The site on this cupin domain-containing protein from Actinocorallia posed a problem of mixed chemistry. Its strands exposed threonines, hydrophobic patches and backbone groups among many acidic and a few basic side chains, so an antibody Fv had to cover the surface without leaving polar groups stranded. Every structure and binding effect described here was computed, and none was measured.

Target: MSFVVHVADAVLEASGDGTAAAVLHEAGGVERGIWEIEPGTATDIEADEIFVVIEGRATIVIEDGPTLEVGPGDVCVFDKGARTTWHVHERLRKVYQITGSGG

Starting Fv: VH: EVQLQQSGPELVKPGASVKISCKASGYPFRRQLINWMKQSPEKSLEWIGEILMSEGETTDNQKFKAKATLTVDKSSSTAYMQLKSLTSEDSAVYYCARNIRQYWGQGTSVTVSS VL: DIVLTQSPASLAVSLGQRATISCRASESLTRDDVIFLQWYQQKPGQPPKVLIYAGSHLESGVPARFSGSGSGTDFSLNIHPVEEDDIAMYFCQQLRKLPFTFGGGTKLEIK

Co-folded model of the target and the binder:
């Protein structure tokens, strides 16, 4: 099905933990959506992922890797398994594509 | 509304095993990292390890590697921690938590009593 | 493992006064100007909740009477003015290196 979403106006399902998301499309082991996080610190192990930041700013520290500064208009790519610490400075909304690992 | 719902209190005998569950519900996105913590009766906290819900891969605190085994059931969005060869030193409250925003479950009390 | 030494273990403070809790790390908790220290509040019968992230930033919904400071290996949590609702345990946690570790906790009471 073909459709258009205006990212800034999209209604996301809140998780109650300061994050929210909407899955827009999922096929062939690939998930695409919009994700949002409030200011704070989060640690994670990243999927094989590409995203574009629509709103907000964060510093992402990659263990044994670079420190990334991301803001509106930036594209960020993670290799699967990257261990990160996110320092979210302003509420961040991103459009993402995650390639599944087979479960 | 996302919730981490932990299984109820356990009263067990020394040498037994117990399996604690942590069910993630109301989550619109299934990829998440679940941490486990132990809080001893004197209120100290220790990180046991973490597990990816989507893949079952773990990172363990070496101190707990022989004591605790972390698993997941992806179909029910439930993480598990099995504690084995229980002694009185394992009596504690055990928490699951998500790494994103440090959201914690309500805790599971384990009491080891002879 | 990074050891966090928290002091005092117990603290009694009059309403309206200042409470100061110290957390000292065995290794620096800073990388690329990012501080990997959090402070938690835990009320009786409840799980811990984040108060302060990245050393000094207030978690959403936390009153401004809480503040965090410090860098490198020495950190402080300040509560001023202390209110009755602040009776709790307080913990620091480092996220710099695995295994993640916590301070031993500080019990705050009203005298």
């Amino acid at each position: 099905m073909s459709f258009v979403v205006h990212v800034a106006d999209a209604v996301l399902e809140a998780s109650g933990d300061g994050t929210a998301a909407a899955v827009l499309h999922e096929a062939g082991g690939v998930e695409r959506g919009i994700w949002e996080i409030e200011p704070g610190t989060a640690t994670d192990i990243e999927a094989d992922e590409i995203f574009v930041v629509i709103e907000g700013r964060a510093t992402i520290v990659i263990e044994d890797g670079p420190t990334l500064e991301v803001g509106p208009g930036d594209v960020c790519v993670f290799d699967k398994g990257a261990r990160t610490t996110w320092h979210v400075h302003e509420r961040l909304r991103k459009v993402y594509q995650i390639t599944g690992s087979g479960g | 509304e996302v919730q981490l719902q932990q299984s109820g209190p356990e009263l067990v005998k020394p040498g037994a095993s117990v399996k604690i569950s942590c069910k993630a519900s109301g989550y619109p996105f299934r990829r998440q990292l679940i941490n486990w913590m132990k809080q001893s009766p004197e209120k100290s906290l220790e990180w046991i390890g973490e597990i990816l819900m989507s893949e079952g891969e773990t990172t363990d605190n070496q101190k707990f590697k022989a004591k605790a085994t972390l698993t997941v059931d992806k179909s029910s969005s439930t993480a598990y921690m099995q504690l084995k060869s229980l002694t009185s030193e394992d009596s504690a409250v055990y928490y699951c938590a998500r790494n994103i925003r440090q959201y914690w479950g309500q805790g599971t009390s384990v009491t080891v009593s002879s | 493992d990074i050891v966090l030494t928290q002091s005092p273990a117990s603290l009694a403070v009059s309403l309206g006064q200042r409470a100061t809790i110290s957390c000292r790390a065995s290794e620096s908790l800073t990388r690329d100007d990012v501080i990997f220290l959090q402070w938690y509040q835990q009320k009786p019968g409840q799980p811990p909740k984040v108060l302060i992230y990245a050393g000094s930033h207030l978690e959403s919904g936390v009153p401004a009477r809480f503040s965090g400071s410090g860098s490198g290996t020495d950190f402080s949590l300040n509560i001023h003015p202390v209110e009755e609702d602040d009776i709790a345990m307080y913990f620091c946690q480092q996220l710099r290196k695995l295994p993640f570790t916590f301070g031993g906790g500080t019990k705050l009471e009203i005298k």

Binder residues carry the prefix HC (heavy chain) or LC (light chain), and target residues carry none. Numbering is sequential along each chain. Each mutant was built on, and compared with, the current lead, initially the starting Fv.

The first mutant combined HC F29K, HC L33Y, LC I35L and LC Y53E. HC F29 had rested on E31, HC L33 on D44 and I45, and LC Y53 on P39, G40 and T41, while LC I35 had grazed H87. Computed binding fell sharply, and the complex could not be placed reliably. Trading two aromatic rings for charges may have cost packing, but no single mutation could be blamed.

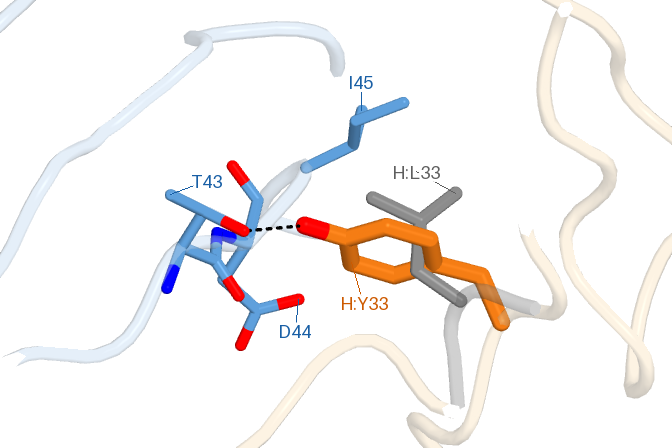
HC L33Y beside T43, D44 and I45, with the old side chain gray, the new one orange and target residues blue. Only one of the repeated predictions is pictured each time, with dashes for its possible hydrogen bonds; the discussion ignores those that don't recur across predictions.

Next came HC G26P with LC F36Y, LC L95N and LC L98Q. The glycine had brushed E13, and the light-chain residues had covered V61 and T85, T43, and R83, respectively. The set was predicted to be strongly deleterious. No dependable binding mode emerged, perhaps because several nonpolar contacts turned polar at once.

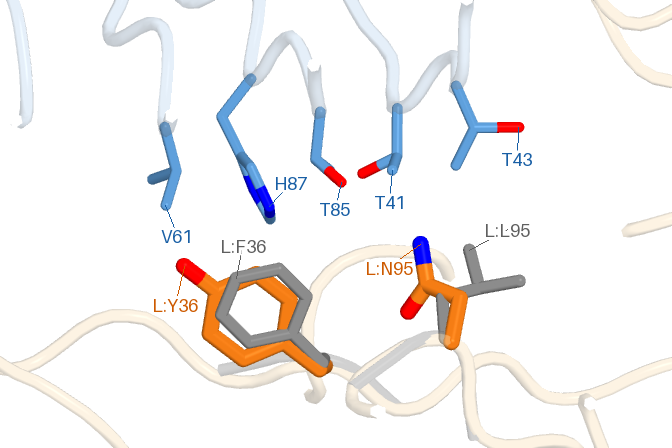
LC F36Y and LC L95N, overlaid on the earlier pose, near T43, V61 and T85.

LC D32S changed a CDR-L1 aspartate that lay against T67 and hydrogen-bonded to it. Predicted affinity was lower. Serine kept both interactions, so the contacts did not explain the loss.

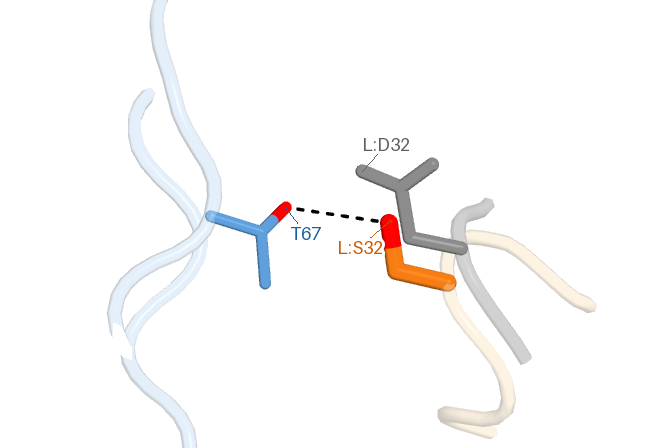
LC D32S beside T67.

LC E59M replaced a CDR-L2 glutamate at the fringe of P39. Computed binding went up, and this mutant became the current lead. Methionine only skimmed P39 and G40, but LC Y53 gained a hydrogen bond to the V88 backbone. Removing a negative charge near an acidic target may have helped.

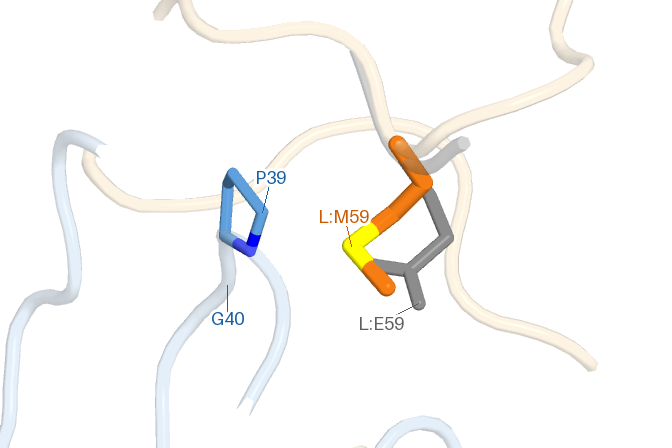
LC E59M near P39 and G40.

In CDR-H2, HC E50S altered the salt-bridge partner of R83. The mutation was predicted to be deleterious. Serine made no lasting contact, and LC L98 also came off R83, suggesting that the glutamate had helped hold that arginine in place.

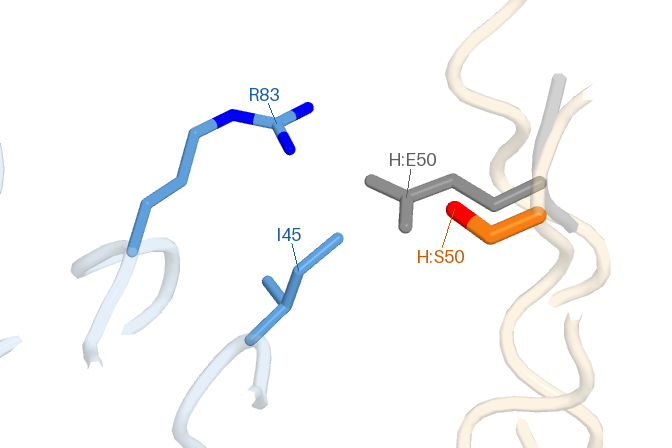
HC E50S near I45 and R83.

HC T58V, HC N99S, HC Q102W and LC I35V were then tried together. HC N99 had lain on T43 and hydrogen-bonded to its backbone, LC I35 had grazed H87, and the other two had no persistent contact. Predicted affinity was higher, and all four entered the current lead. HC S99 added a backbone-to-backbone hydrogen bond with T43, and LC V35 made a backbone hydrogen bond to H87. HC W102 lightly met T41 and T43, while HC V58 stayed clear. A closer fit along the strands was plausible, though the credit could not be divided.

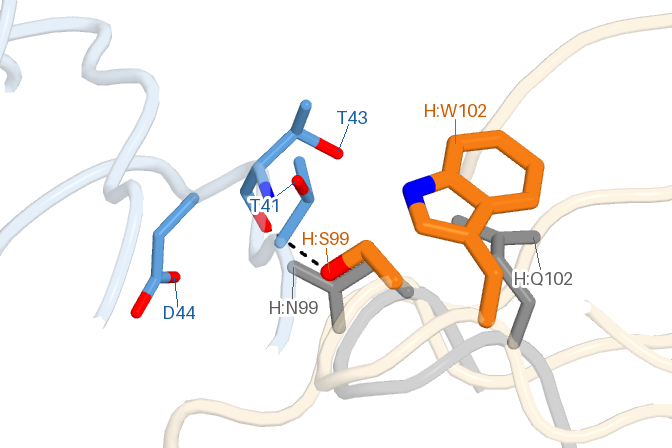
HC N99S and HC Q102W beside T41, T43 and D44.

Another mutant carried HC R30K, HC L33F, LC F36L and LC F100L. HC R30 had formed salt bridges with E26 and E31, HC L33 had covered D44 and I45, LC F36 had covered V61 and T85, and LC F100 had brushed T43. Computed binding dropped steeply. The lysine lost the bridges, HC F33 shifted toward T43, both new leucines made little or no contact, and HC E55 parted from K80. Preserving charge or hydrophobicity apparently did not preserve fit.

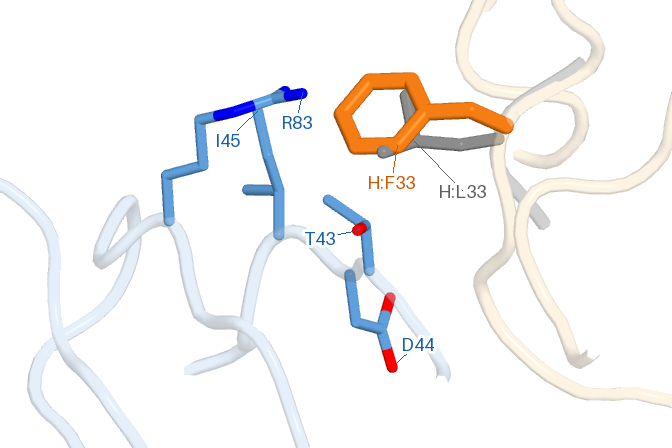
HC L33F near T43, D44, I45 and R83.

HC Y27F and HC S99M were combined with LC R31F and LC Y53W. HC Y27 had rested on A21 and V23, and HC S99 on T43. LC R31 had hydrogen-bonded to the backbone of I62 and G65, and LC Y53 to that of V88. Predicted affinity declined. HC F27 moved to S15 and the tryptophan spread onto H87 and V88, but the light-chain hydrogen bonds vanished, as did one to T43. Extra nonpolar surface probably could not replace them.

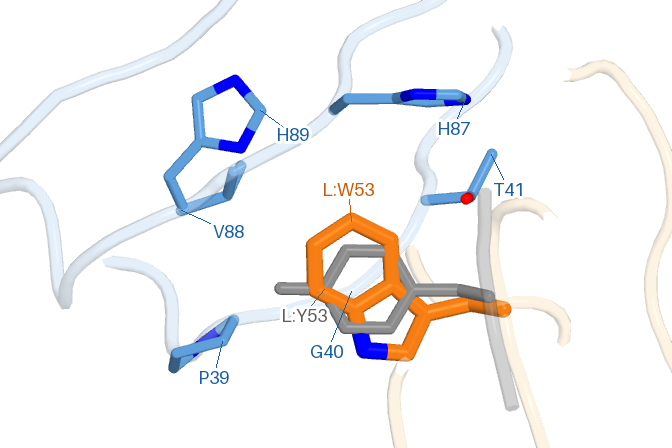
LC Y53W near P39, G40, H87 and V88.

LC L95N, now alone, replaced the CDR-L3 leucine lying on T43. It was predicted to be deleterious. Asparagine only skirted T41, T43 and T85, suggesting that this spot favored nonpolar packing over an amide.

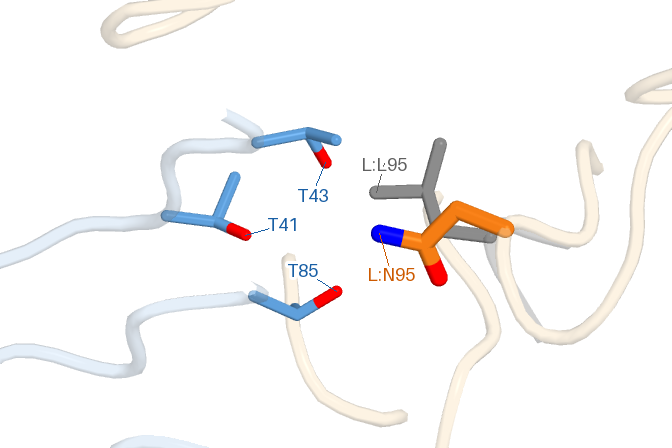
LC L95N near T41, T43 and T85.

HC L33I, LC R31Y, LC D32S and LC F100M changed residues that had met D44 and I45, the V61–G65 stretch, T67, and the edge of T43, respectively. Computed binding went far down. Isoleucine and serine kept the old contacts, while methionine drifted toward R83. Tyrosine still covered V61 but, like phenylalanine earlier, lost the arginine's backbone hydrogen bonds. That may have compounded the cost of LC D32S.

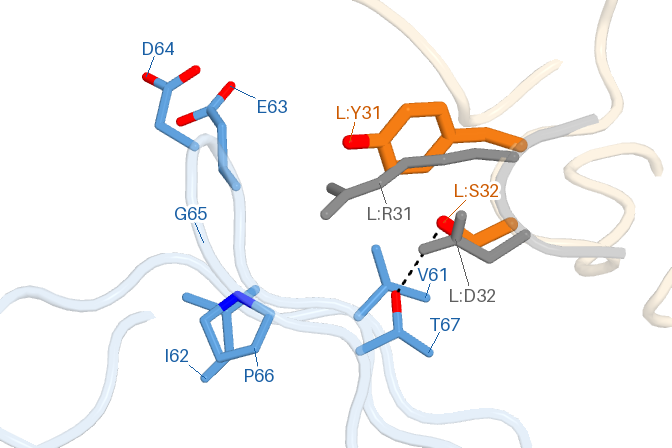
LC R31Y and LC D32S beside V61, I62, G65 and T67.

HC W102E replaced the CDR-H3 tryptophan that lightly touched T41 and T43. Predicted affinity was lower. Glutamate only grazed T41, and contacts from LC V35 to H87 and LC L95 to T43 disappeared. The large ring may have supported its neighbors.

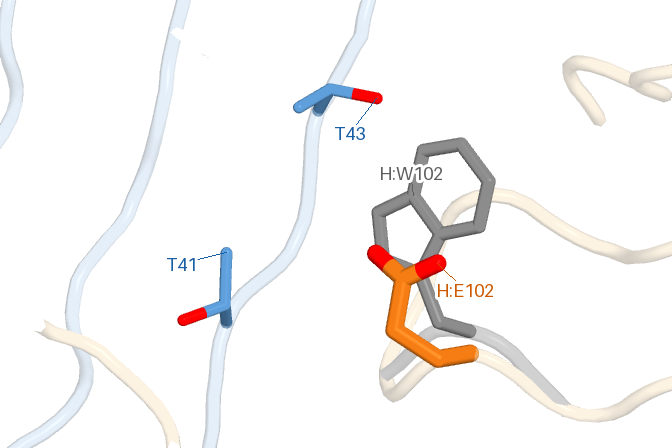
HC W102E near T41 and T43.

A further mutant joined HC L33S, HC I100T, LC F36L and LC Y53E. HC L33 had covered D44 and I45, and HC I100 had sat loosely among residues including T19, I37 and D44. LC F36 had lain on V61 and T85, and LC Y53 on P39 and G40. The combination was predicted to be highly deleterious. Threonine remained loose, and the other replacements let go of I45, V61 and P39. New hydrogen bonds to T41 and T43 seemingly could not offset the lost packing.

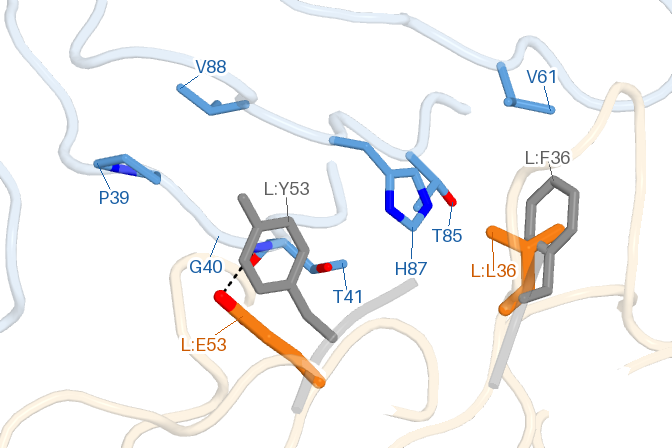
LC Y53E and LC F36L near P39, G40, T41, V61, T85 and H87.

LC Q38D altered a glutamine just within reach of T41. It was predicted to be neutral and was not kept. Aspartate hydrogen-bonded to T41, but LC V34 and LC V35 lost their hold on H87, so gains and losses may have cancelled.

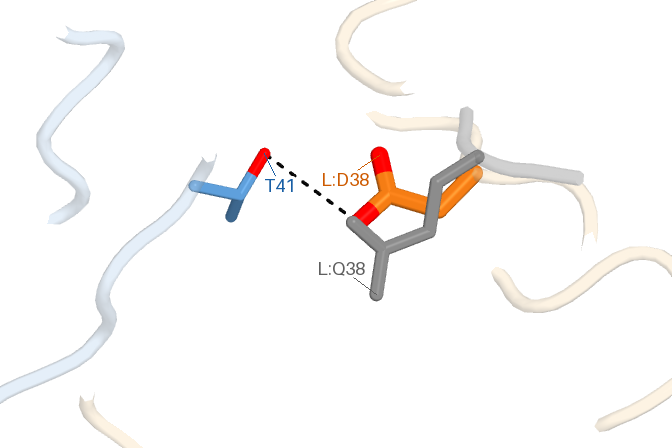
LC Q38D beside T41.

HC I100E put a charge in place of the isoleucine loosely surrounded by D17, T19, I37 and T41 through D44. Computed binding rose, giving a new current lead. Glutamate settled against T19 and W35 and hydrogen-bonded to the tryptophan, while HC F29 reached Y96. That specific pairing probably outweighed repulsion from nearby D44.

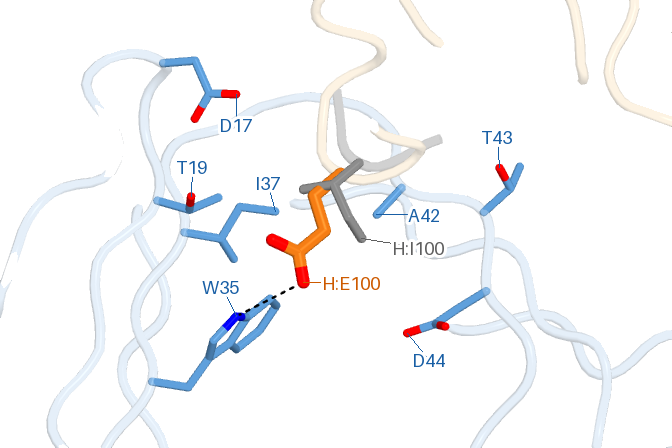
HC I100E among T19, W35 and D44.

HC P28L changed a CDR-H1 proline resting on E13 and A21. Predicted affinity stayed about level, and the current lead was retained. Leucine found no stable partner, so the proline's contacts seemed dispensable.

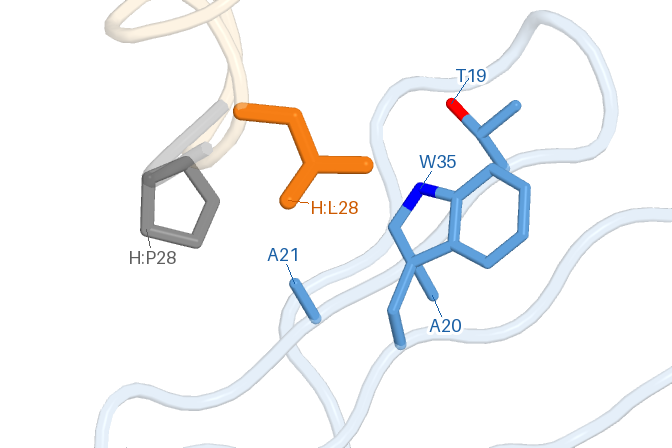
HC P28L near T19, A20, A21 and W35, with the earlier binder overlaid on the new pose.

HC R31H replaced an arginine that lay on A47 and hydrogen-bonded to the backbone of I45 and E46. Computed binding was essentially unchanged, and the mutation was not adopted. Histidine kept the I45 bond and added one to D44, apparently a fair exchange.

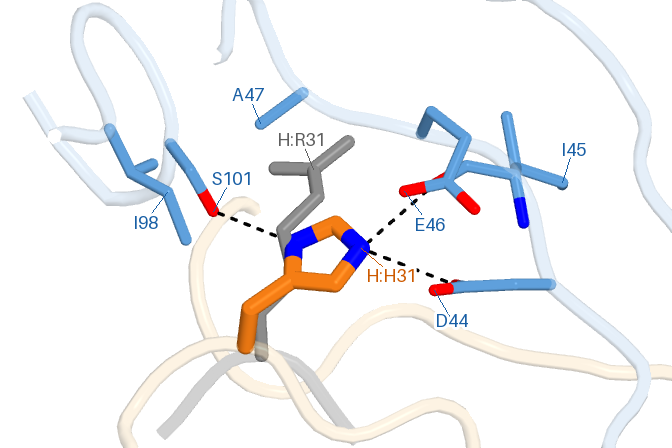
HC R31H beside D44, I45, E46 and A47.

The best design overall carried HC T58V, HC N99S, HC I100E, HC Q102W, LC I35V and LC E59M. Its interface was modelled with confidence, and its predicted affinity was far higher than the starting Fv's.

Best design: VH: EVQLQQSGPELVKPGASVKISCKASGYPFRRQLINWMKQSPEKSLEWIGEILMSEGEVTDNQKFKAKATLTVDKSSSTAYMQLKSLTSEDSAVYYCARSERWYWGQGTSVTVSS VL: DIVLTQSPASLAVSLGQRATISCRASESLTRDDVVFLQWYQQKPGQPPKVLIYAGSHLMSGVPARFSGSGSGTDFSLNIHPVEEDDIAMYFCQQLRKLPFTFGGGTKLEIK

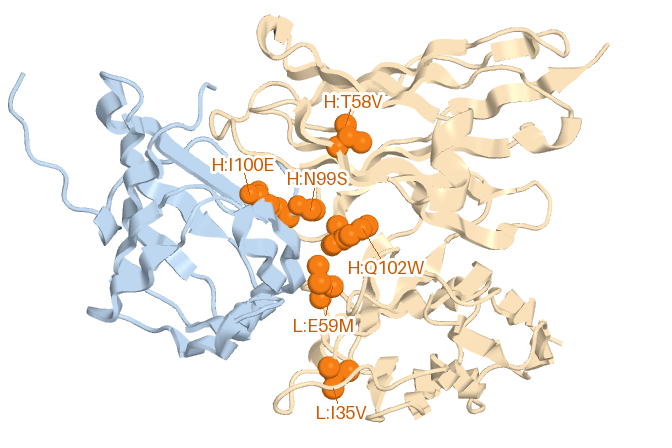
The whole complex, with the target pale blue, the binder pale orange and side chains that differ from the start as orange spheres.

The predictions favored a binder that followed the T41–I45 strand with CDR-H3 and paired polar groups precisely. Single mutations supported glutamate at HC 100 for W35, glutamate at HC 50 for R83, aspartate at LC 32 by T67, leucine at LC 95 on T43, and tryptophan over glutamate at HC 102. Methionine was preferred to glutamate at LC 59.

Less certainly, combined mutations pointed to small serine at HC 99, arginines at HC 30 for E26 and E31 and at LC 31 for backbone carbonyls, and nonpolar cover from HC L33, LC F36 and LC Y53 over I45, V61 and P39. HC 28, HC 31 and LC 38 each tolerated the one change tried. The predictions argued against removing established charge pairs, trading backbone hydrogen bonds for aromatic bulk, and making packed nonpolar positions polar without a definite partner.